# An antibody Fv against a GIY-YIG nuclease family protein

The surface this antibody covers is a stretch of β-strands, flanked by helices and loops, on a GIY-YIG nuclease family protein from the Patescibacteria group. All structures and binding effects described here are computed, and none is measured.

Target sequence: MYFVYLLQSEKDHQYYIGQTQDLSIRLEQHNAGTVRSTRHRTPFRLVGHETHPTRAEARWREYTLKRSAHQRKKFIEKLTHIPG

Starting design: VH: EVQLVESGGGLVQPGGSLRLSCAASGFTFSSYQMHWVRQAPGKGLEWVASIWVEVNVKYYADSVKGRFTISADTSKNTAYLQMNSLRAEDTAVYYCARGNEVGGSRGGLAYWGQGTLVTVSS VL: DIQMTQSPSSLSASVGDRVTITCRASQSIRSYLAWYQQKPGKAPKLLIYSASTLQSGVPSRFSGSRSGTDFTLTISSLQPEDFATYYCQQNGYSPYTFGQGTKVEIK

This is the structural model for those sequences.
């Protein structure tokens, strides 16, 4: 199983979207400061995730969420339970 | 119907260990977050730990970090709370609870077990 | 840690009264707040989540609202089964802290 996940920085309160096969390990990597793009925004908490049966589907979902503000907003609303 | 049944409470001396179990039924166990919430006699509610079962992501209250471990066994539909280095202030009824949303974190605790009493006393 | 301060600690009311309970967060929790009812010897029961969303099966006399970091639970017309202790909980930011509770008693 592959996961498309939503994190929130406890430092700046902004979101981060990613894809992984092991979310427990990936979250630890973020919070250990070993992910260059998020190092200065730690710590993060998991807000939610979607599950996909294949890597290709998860990568396509992640790609879509990073390029479509509309799809990203809907994803965030779903996982945070905050409309709008 | 959703059911949660805690077990494993009892009397233990300070510094001791105990493992609580929460047997779950009536839902797809791996799809939800499981929580432990405790209540000392005559006191309010205190969140203890949460686990996102499918992804094995865990969170703990500061008062229990390093001493307690939350876990889940999807083959048995059971969540656990391993409690080590117990102290008198850990004396409480321990509830397990399930969140009301799949894949999200910020709904409420819609389902609760009956609770199991843990007494830490010399 | 985000502290949740409930007021009052207790109140006395009669059947039919409008009851309000407030909960203040020590910092912004957006709308990530739930309300619970607990009767003696029983597990808590979820009433409201996301500050104002009524849980399924909860009577419509219960409502929740938010103003900044101040949250309010309202019982529009108190019923005999509503005498209980009420707790708020923030569930936006770990640790997911509860308020200390408000006991609603018969006047």
């Amino acid at each position: 199983m592959y996961f498309v996940y939503l994190l929130q920085s406890e430092k700046d309160h902004q979101y981060y979207i990613g894809q992984t096969q092991d979310l427990s390990i990936r979250l630890e990597q973020h919070n250990a400061g070993t992910v260059r793009s998020t190092r200065h925004r730690t710590p993060f908490r998991l807000v939610g995730h979607e599950t996909h049966p294949t890597r290709a589907e998860a990568r396509w979902r992640e790609y879509t969420l990073k390029r479509s503000a509309h799809q990203r907003k809907k994803f965030i609303e779903k996982l945070t339970h905050i409309p709008g | 119907e959703v059911q949660l049944v805690e077990s494993g409470g009892g009397l233990v001396q300070p510094g001791g260990s105990l493992r609580l179990s929460c047997a779950a039924s009536g839902f797809t166990f791996s799809s939800y977050q499981m929580h432990w919430v405790r209540q000392a006699p005559g006191k309010g509610l205190e969140w203890v730990a949460s686990i996102w079962v499918e992804v094995n992501v865990k969170y703990y209250a500061d008062s229990v970090k390093g001493r307690f471990t939350i876990s889940a066994d999807t083959s048995k539909n059971t969540a656990y709370l391993q409690m080590n280095s117990l102290r008198a202030e850990d004396t409480a009824v321990y509830y397990c609870a399930r969140g009301n949303e799949v894949g999200g974190s910020r709904g409420g605790l819609a389902y609760w077990g009956q609770g199991t009493l843990v007494t830490v006393s010399s | 840690d985000i502290q949740m301060t409930q007021s009052p600690s207790s109140l006395s009311a009669s059947v039919g009264d409008r009851v309000t309970i407030t909960c203040r967060a020590s910092q912004s929790i957006r709308s990530y707040l739930a309300w619970y009812q607990q009767k003696p010897g029983k597990a808590p029961k979820l009433l409201i989540y996301s500050a104002s969303t009524l849980q399924s099966g909860v009577p419509s006399r219960f409502s929740g609202s938010r103003s900044g970091t101040d949250f309010t639970l309202t019982i529009s017309s108190l019923q005999p089964e509503d005498f209980a202790t009420y707790y708020c909980q923030q569930n936006g930011y770990s640790p997911y802290t509860f308020g200390q509770g408000t006991k609603v008693e018969i006047k």

HC and LC mark the antibody's heavy and light chains, each numbered sequentially; residues without either label belong to the target. Each mutant is made from the working design, the best so far, and compared with it.

## CDR-H2 and CDR-H3 along the target strand

What does HC W52I do?

Prediction: Binding is far weaker. The tryptophan lies across target L46, V47, G48 and H49, whereas the isoleucine mutant has no reliable pose. A broad ring probably covers this strand in a way a short, branched side chain cannot.

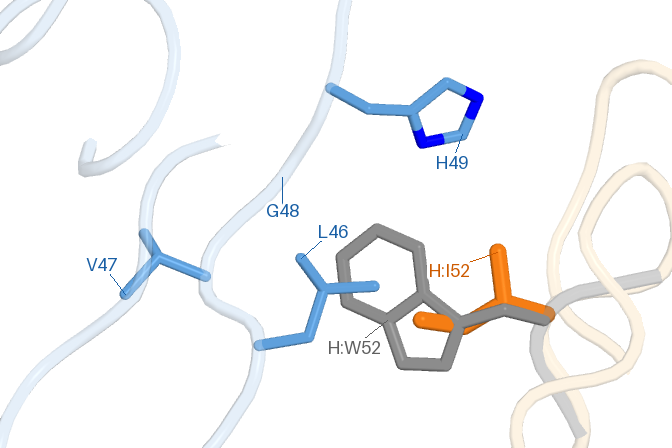
HC W52I beside target L46, V47, G48 and H49, with the old side chain gray, the new one orange and target residues blue. Here and below, any dashes link polar atoms that lie close in one sampled model; the text goes by what most predictions agree on, which may be fewer bonds.

How does HC G103N fare?

Prediction: This replacement is helpful and enters the working design. Glycine offers only a backbone hydrogen bond to target H49. Asparagine keeps it, adds another and rests against the histidine, which likely explains the gain.

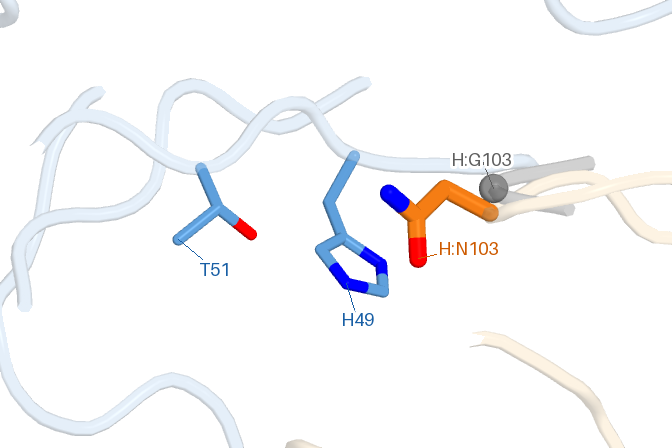
HC G103N near target H49 and T51.

What follows from HC V57Q?

Prediction: It greatly diminishes binding. Valine nestles against target S24, L27 and L46; with glutamine, the complex cannot be placed with confidence. A longer, polar side chain seems ill suited to this leucine-lined patch.

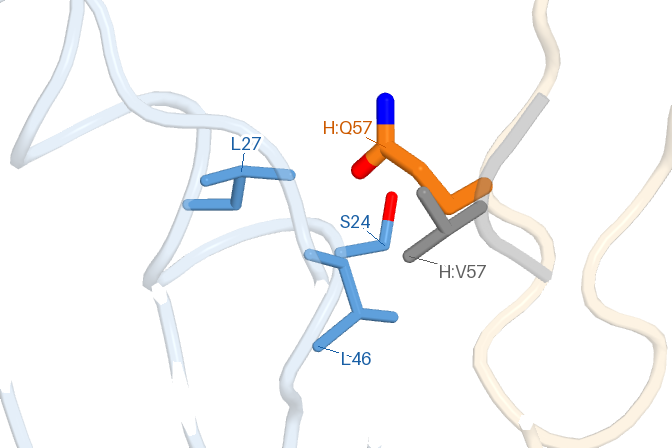
HC V57Q laid onto the earlier pose, with target S24, L27 and L46.

What happens with HC R106G and HC G107A together?

Prediction: The pair boosts binding and is carried forward. The arginine's hydrogen bond to target Q8 and its contacts with V47 and T80 give way to a glycine that just brushes T80. Alanine sits against H81, which the old glycine only grazed, and HC E54 trades its hydrogen bond to H49 for packing. The arginine's contacts appear dispensable, but neither replacement can be credited alone.

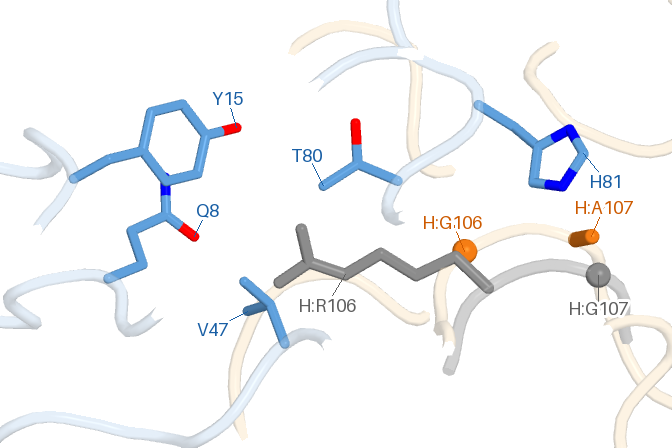
HC R106G and G107A amid target Q8, V47, T80 and H81.

## The light chain and heavy-chain loops

What is the effect of HC G99S with LC R30E?

Prediction: Binding is weaker. HC position 99 makes no lasting target contact either way. LC position 30 switches its hydrogen bond from target Y15 to Q8, LC Y32 shifts from Y15 to R45, and HC Y59 loses contact with R45. These exchanges do not clearly explain the loss.

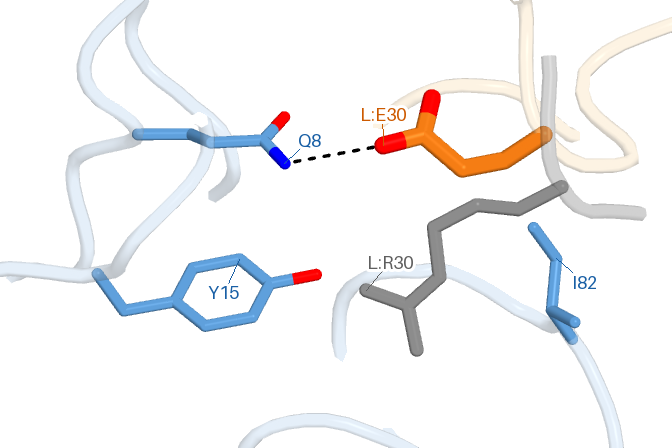
LC R30E near target Q8, Y15 and I82.

What about LC Y93F?

Prediction: It is harmless but brings no gain, so the working design stays. Both rings lean on target Q8 and H13, suggesting the hydroxyl contributes little.

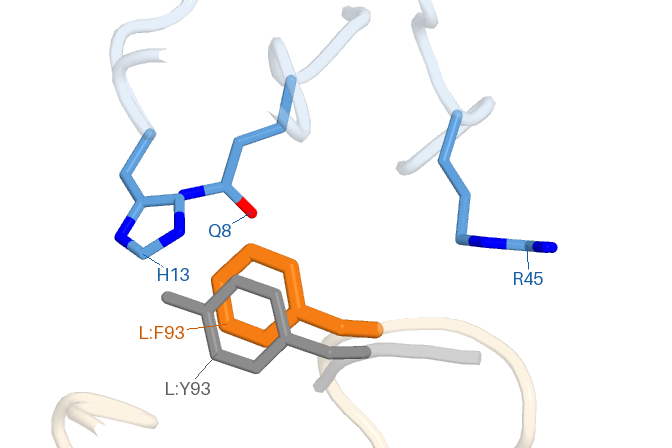
LC Y93F near target Q8, H13 and R45.

How does HC N56K combined with LC Y93F compare?

Prediction: Binding is about the same, and the pair is not kept. Lysine, like asparagine, only skims target S24, while phenylalanine preserves the Q8 and H13 contacts.

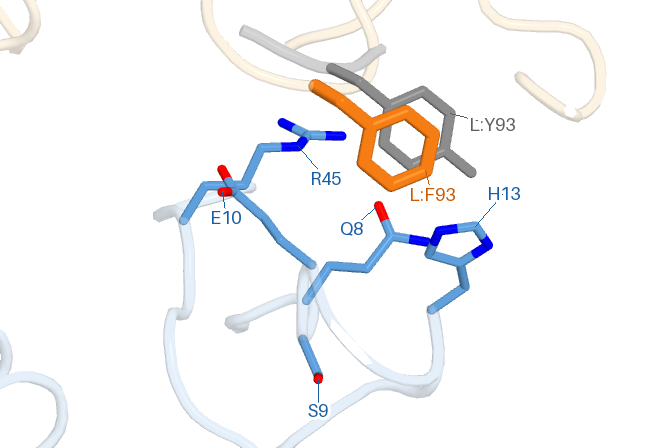
LC Y93F with target Q8, E10, H13 and R45.

What comes of HC V57A plus LC R30T?

Prediction: The combination is very harmful. Valine's contacts with target S24, L27 and L46 and arginine's hydrogen bond to Y15 give way to an uncertain pose. Alanine may underfill the leucine patch, though the LC replacement could also contribute.

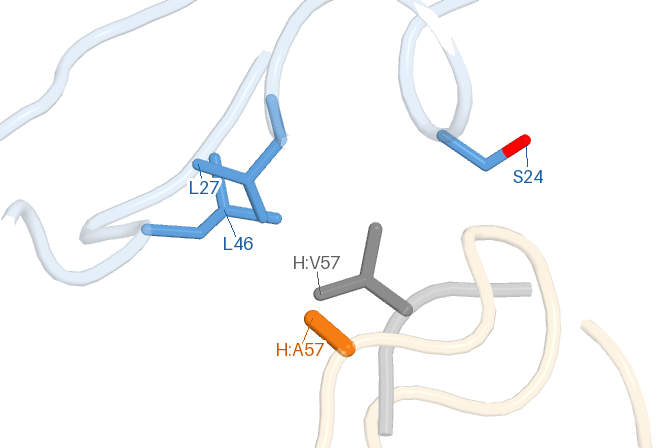
HC V57A beside target S24, L27 and L46.

What does LC S94L change?

Prediction: Binding holds roughly level, and the serine stays. Leucine presses against target R45, which serine hardly reaches, but LC Y49 loses contact with H81. The two changes may offset each other.

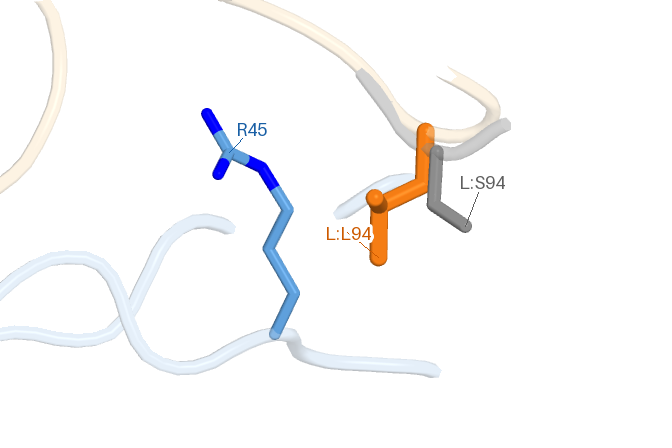
LC S94L beside target R45.

What happens when HC N56K, HC G104V, LC R30E and LC Y93F are combined?

Prediction: Binding is stronger, and all four join the working design. Where glycine merely grazed target V47, G48 and L79, valine fits against L79 and H81. HC K56 still only skims S24, LC E30 hydrogen-bonds to Q8 in place of Y15, and LC F93 moves from Q8 and H13 to R45. HC S105 and LC Y32 gain hydrogen bonds to R45, while HC W52, E54 and Y59 each give up some packing.

The valine's nonpolar contact is a plausible source of the gain, since the other replacements brought none in earlier mutants, but it is never tested alone.

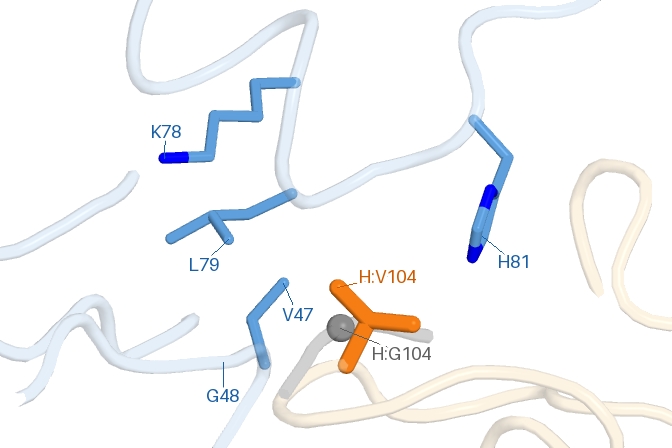
HC G104V with target V47, G48, L79 and H81.

## The central strand and its surroundings

How do HC E54V, HC N103L, HC V104G and HC S105T fare as a set?

Prediction: They sharply diminish binding. Replacing the glutamate removes contact with target F3 and T51, including a hydrogen bond to T51. Leucine keeps only the backbone bond to H49, and glycine loosens the fit against L79 and H81. Threonine retains a backbone bond to V47 and adds one to L79, but loses serine's side-chain bonds to R45 and V47. These losses probably outweigh the few new contacts, though no single replacement can be blamed.

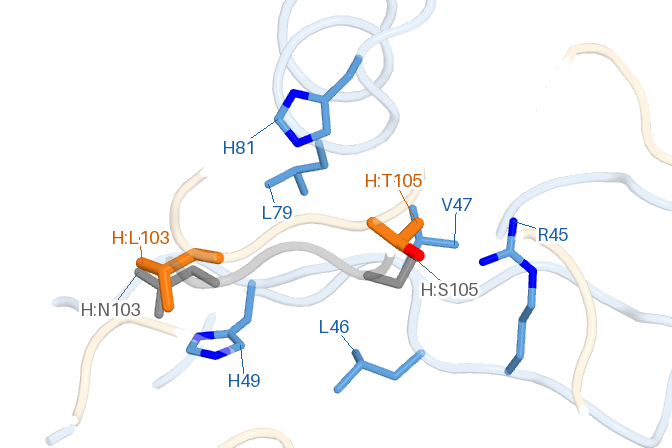
HC S105T and N103L with target R45, V47, H49 and L79.

What is the outcome of HC V55T?

Prediction: Binding is much weaker. Valine tucks against target F3, L23 and H49, and the threonine mutant yields no dependable pose. The two side chains are nearly the same shape, so the likely problem is a hydroxyl in a largely nonpolar site.

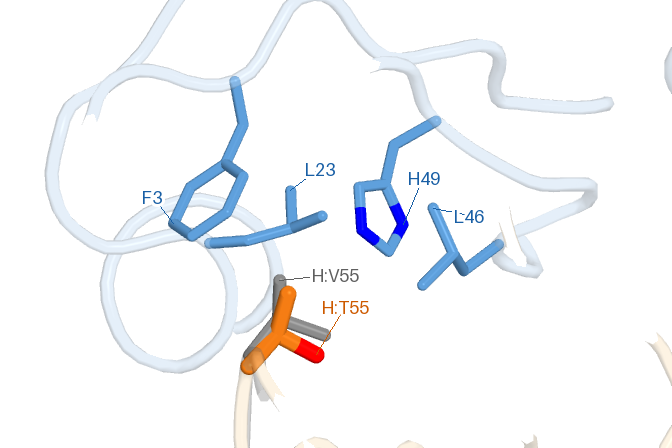
HC V55T among target F3, L23, L46 and H49.

What results from HC W52Y with HC V57T?

Prediction: The pair is severely harmful. Tryptophan covers target L46, G48 and H49, and valine meets L23, S24, L27 and L46; once both are replaced, the pose is unresolved. A smaller ring, a hydroxyl among leucines, or both could be responsible.

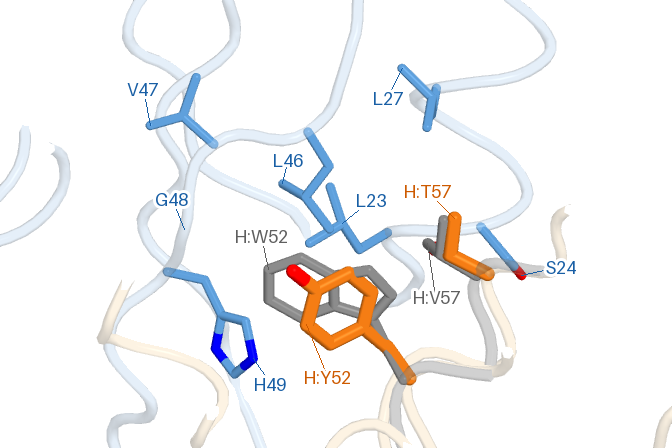
HC V57T and W52Y laid onto the earlier pose, with target L23, L27, L46 and H49.

How does HC W52H with LC S50D compare?

Prediction: Binding falls steeply. Histidine reaches target L46 but not G48 or H49, and aspartate loses serine's faint touch on H81. HC E54 also leaves F3 and T51 for a hydrogen bond to H49. Although HC N103 gains contacts, reduced coverage of the strand is the likelier influence, with the two replacements unseparated.

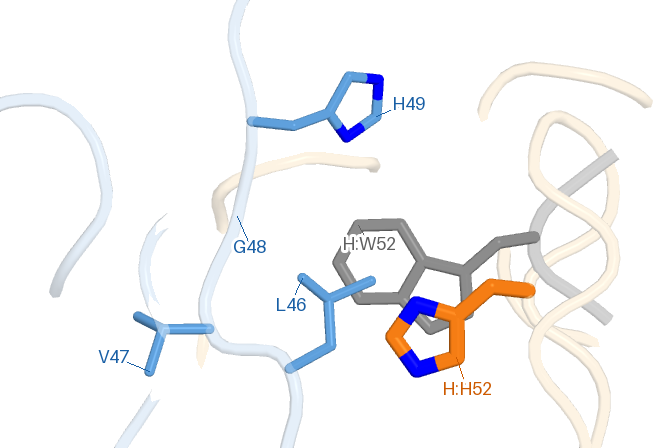
HC W52H beside target L46, V47, G48 and H49.

What do HC W52I and HC E101L do together?

Prediction: Binding is again far weaker. Leucine contacts target H81 as glutamate does, but isoleucine retains only L46, and HC Y59 loses its hydrogen bond to the L46 backbone. Since HC W52I is very harmful alone, it probably drives this result.

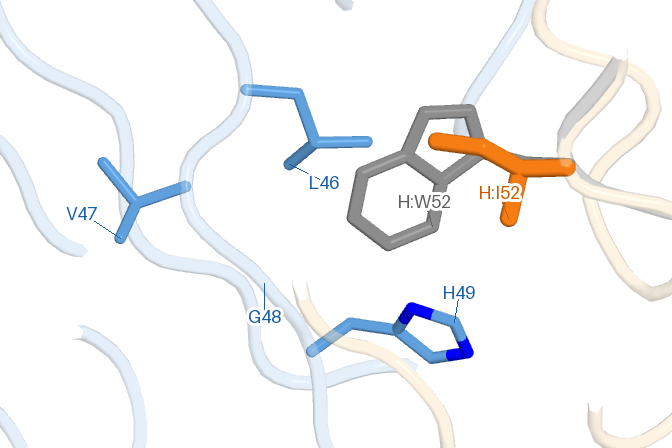
HC W52I with target L46, V47, G48 and H49.

What follows from HC E54D, HC S105V, LC E30Q and LC S31G?

Prediction: The set is highly harmful and leaves no trustworthy pose. In the working design, HC E54 hydrogen-bonds to target T51, HC S105 to R45 and V47, and LC E30 to Q8, while LC S31 has no stable contact. Aspartate may be too short and valine lacks a hydroxyl, but the cause cannot be singled out.

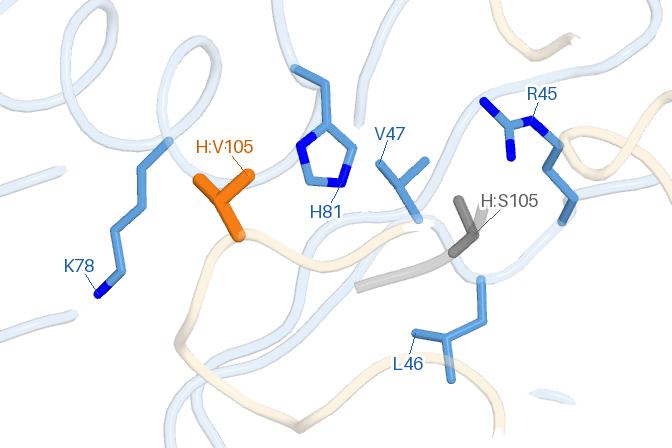
HC S105V laid onto the earlier pose, with target R45, L46, V47 and H81.

## The whole interface

The best design carries HC N56K, G103N, G104V, R106G and G107A with LC R30E and Y93F. Its modelled interface is confident, and its predicted binding is far stronger than at the start.

Final design: VH: EVQLVESGGGLVQPGGSLRLSCAASGFTFSSYQMHWVRQAPGKGLEWVASIWVEVKVKYYADSVKGRFTISADTSKNTAYLQMNSLRAEDTAVYYCARGNEVNVSGAGLAYWGQGTLVTVSS VL: DIQMTQSPSSLSASVGDRVTITCRASQSIESYLAWYQQKPGKAPKLLIYSASTLQSGVPSRFSGSRSGTDFTLTISSLQPEDFATYYCQQNGFSPYTFGQGTKVEIK

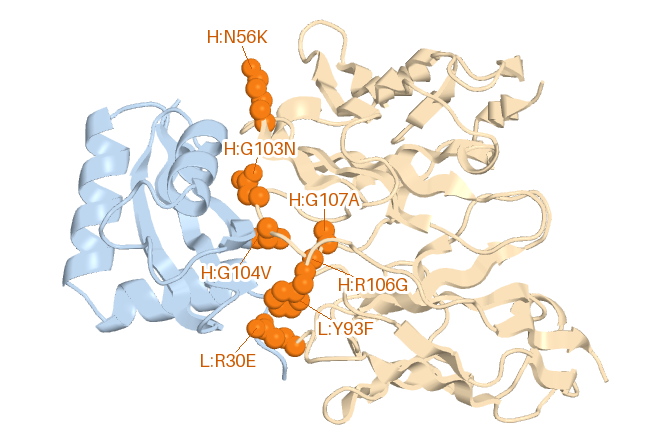
The final complex, with the target pale blue, the binder pale orange and side chains that differ from the start as orange spheres.

The predictions favor a nonpolar core in CDR-H2: a broad tryptophan at HC 52 over target L46, G48 and H49, and valines at HC 55 and 57 against F3, L23 and L27. Every mutant that shrinks the tryptophan or replaces either valine is predicted to be very harmful.

Around that core, they favor hydrogen bonds along the target's strand, most clearly from asparagine at HC 103 to H49. Glutamate at HC 54 for T51, serine at HC 105 for V47 and R45, and a small nonpolar side chain at HC 104 for L79 and H81 also look worth keeping, though that evidence comes from combined replacements. HC 56 and LC 93 and 94 tolerate the changes tried.

For predicted binding, avoid smaller side chains at HC 52, polar ones at HC 55 and 57, and changes that strip hydrogen bonds from the strand.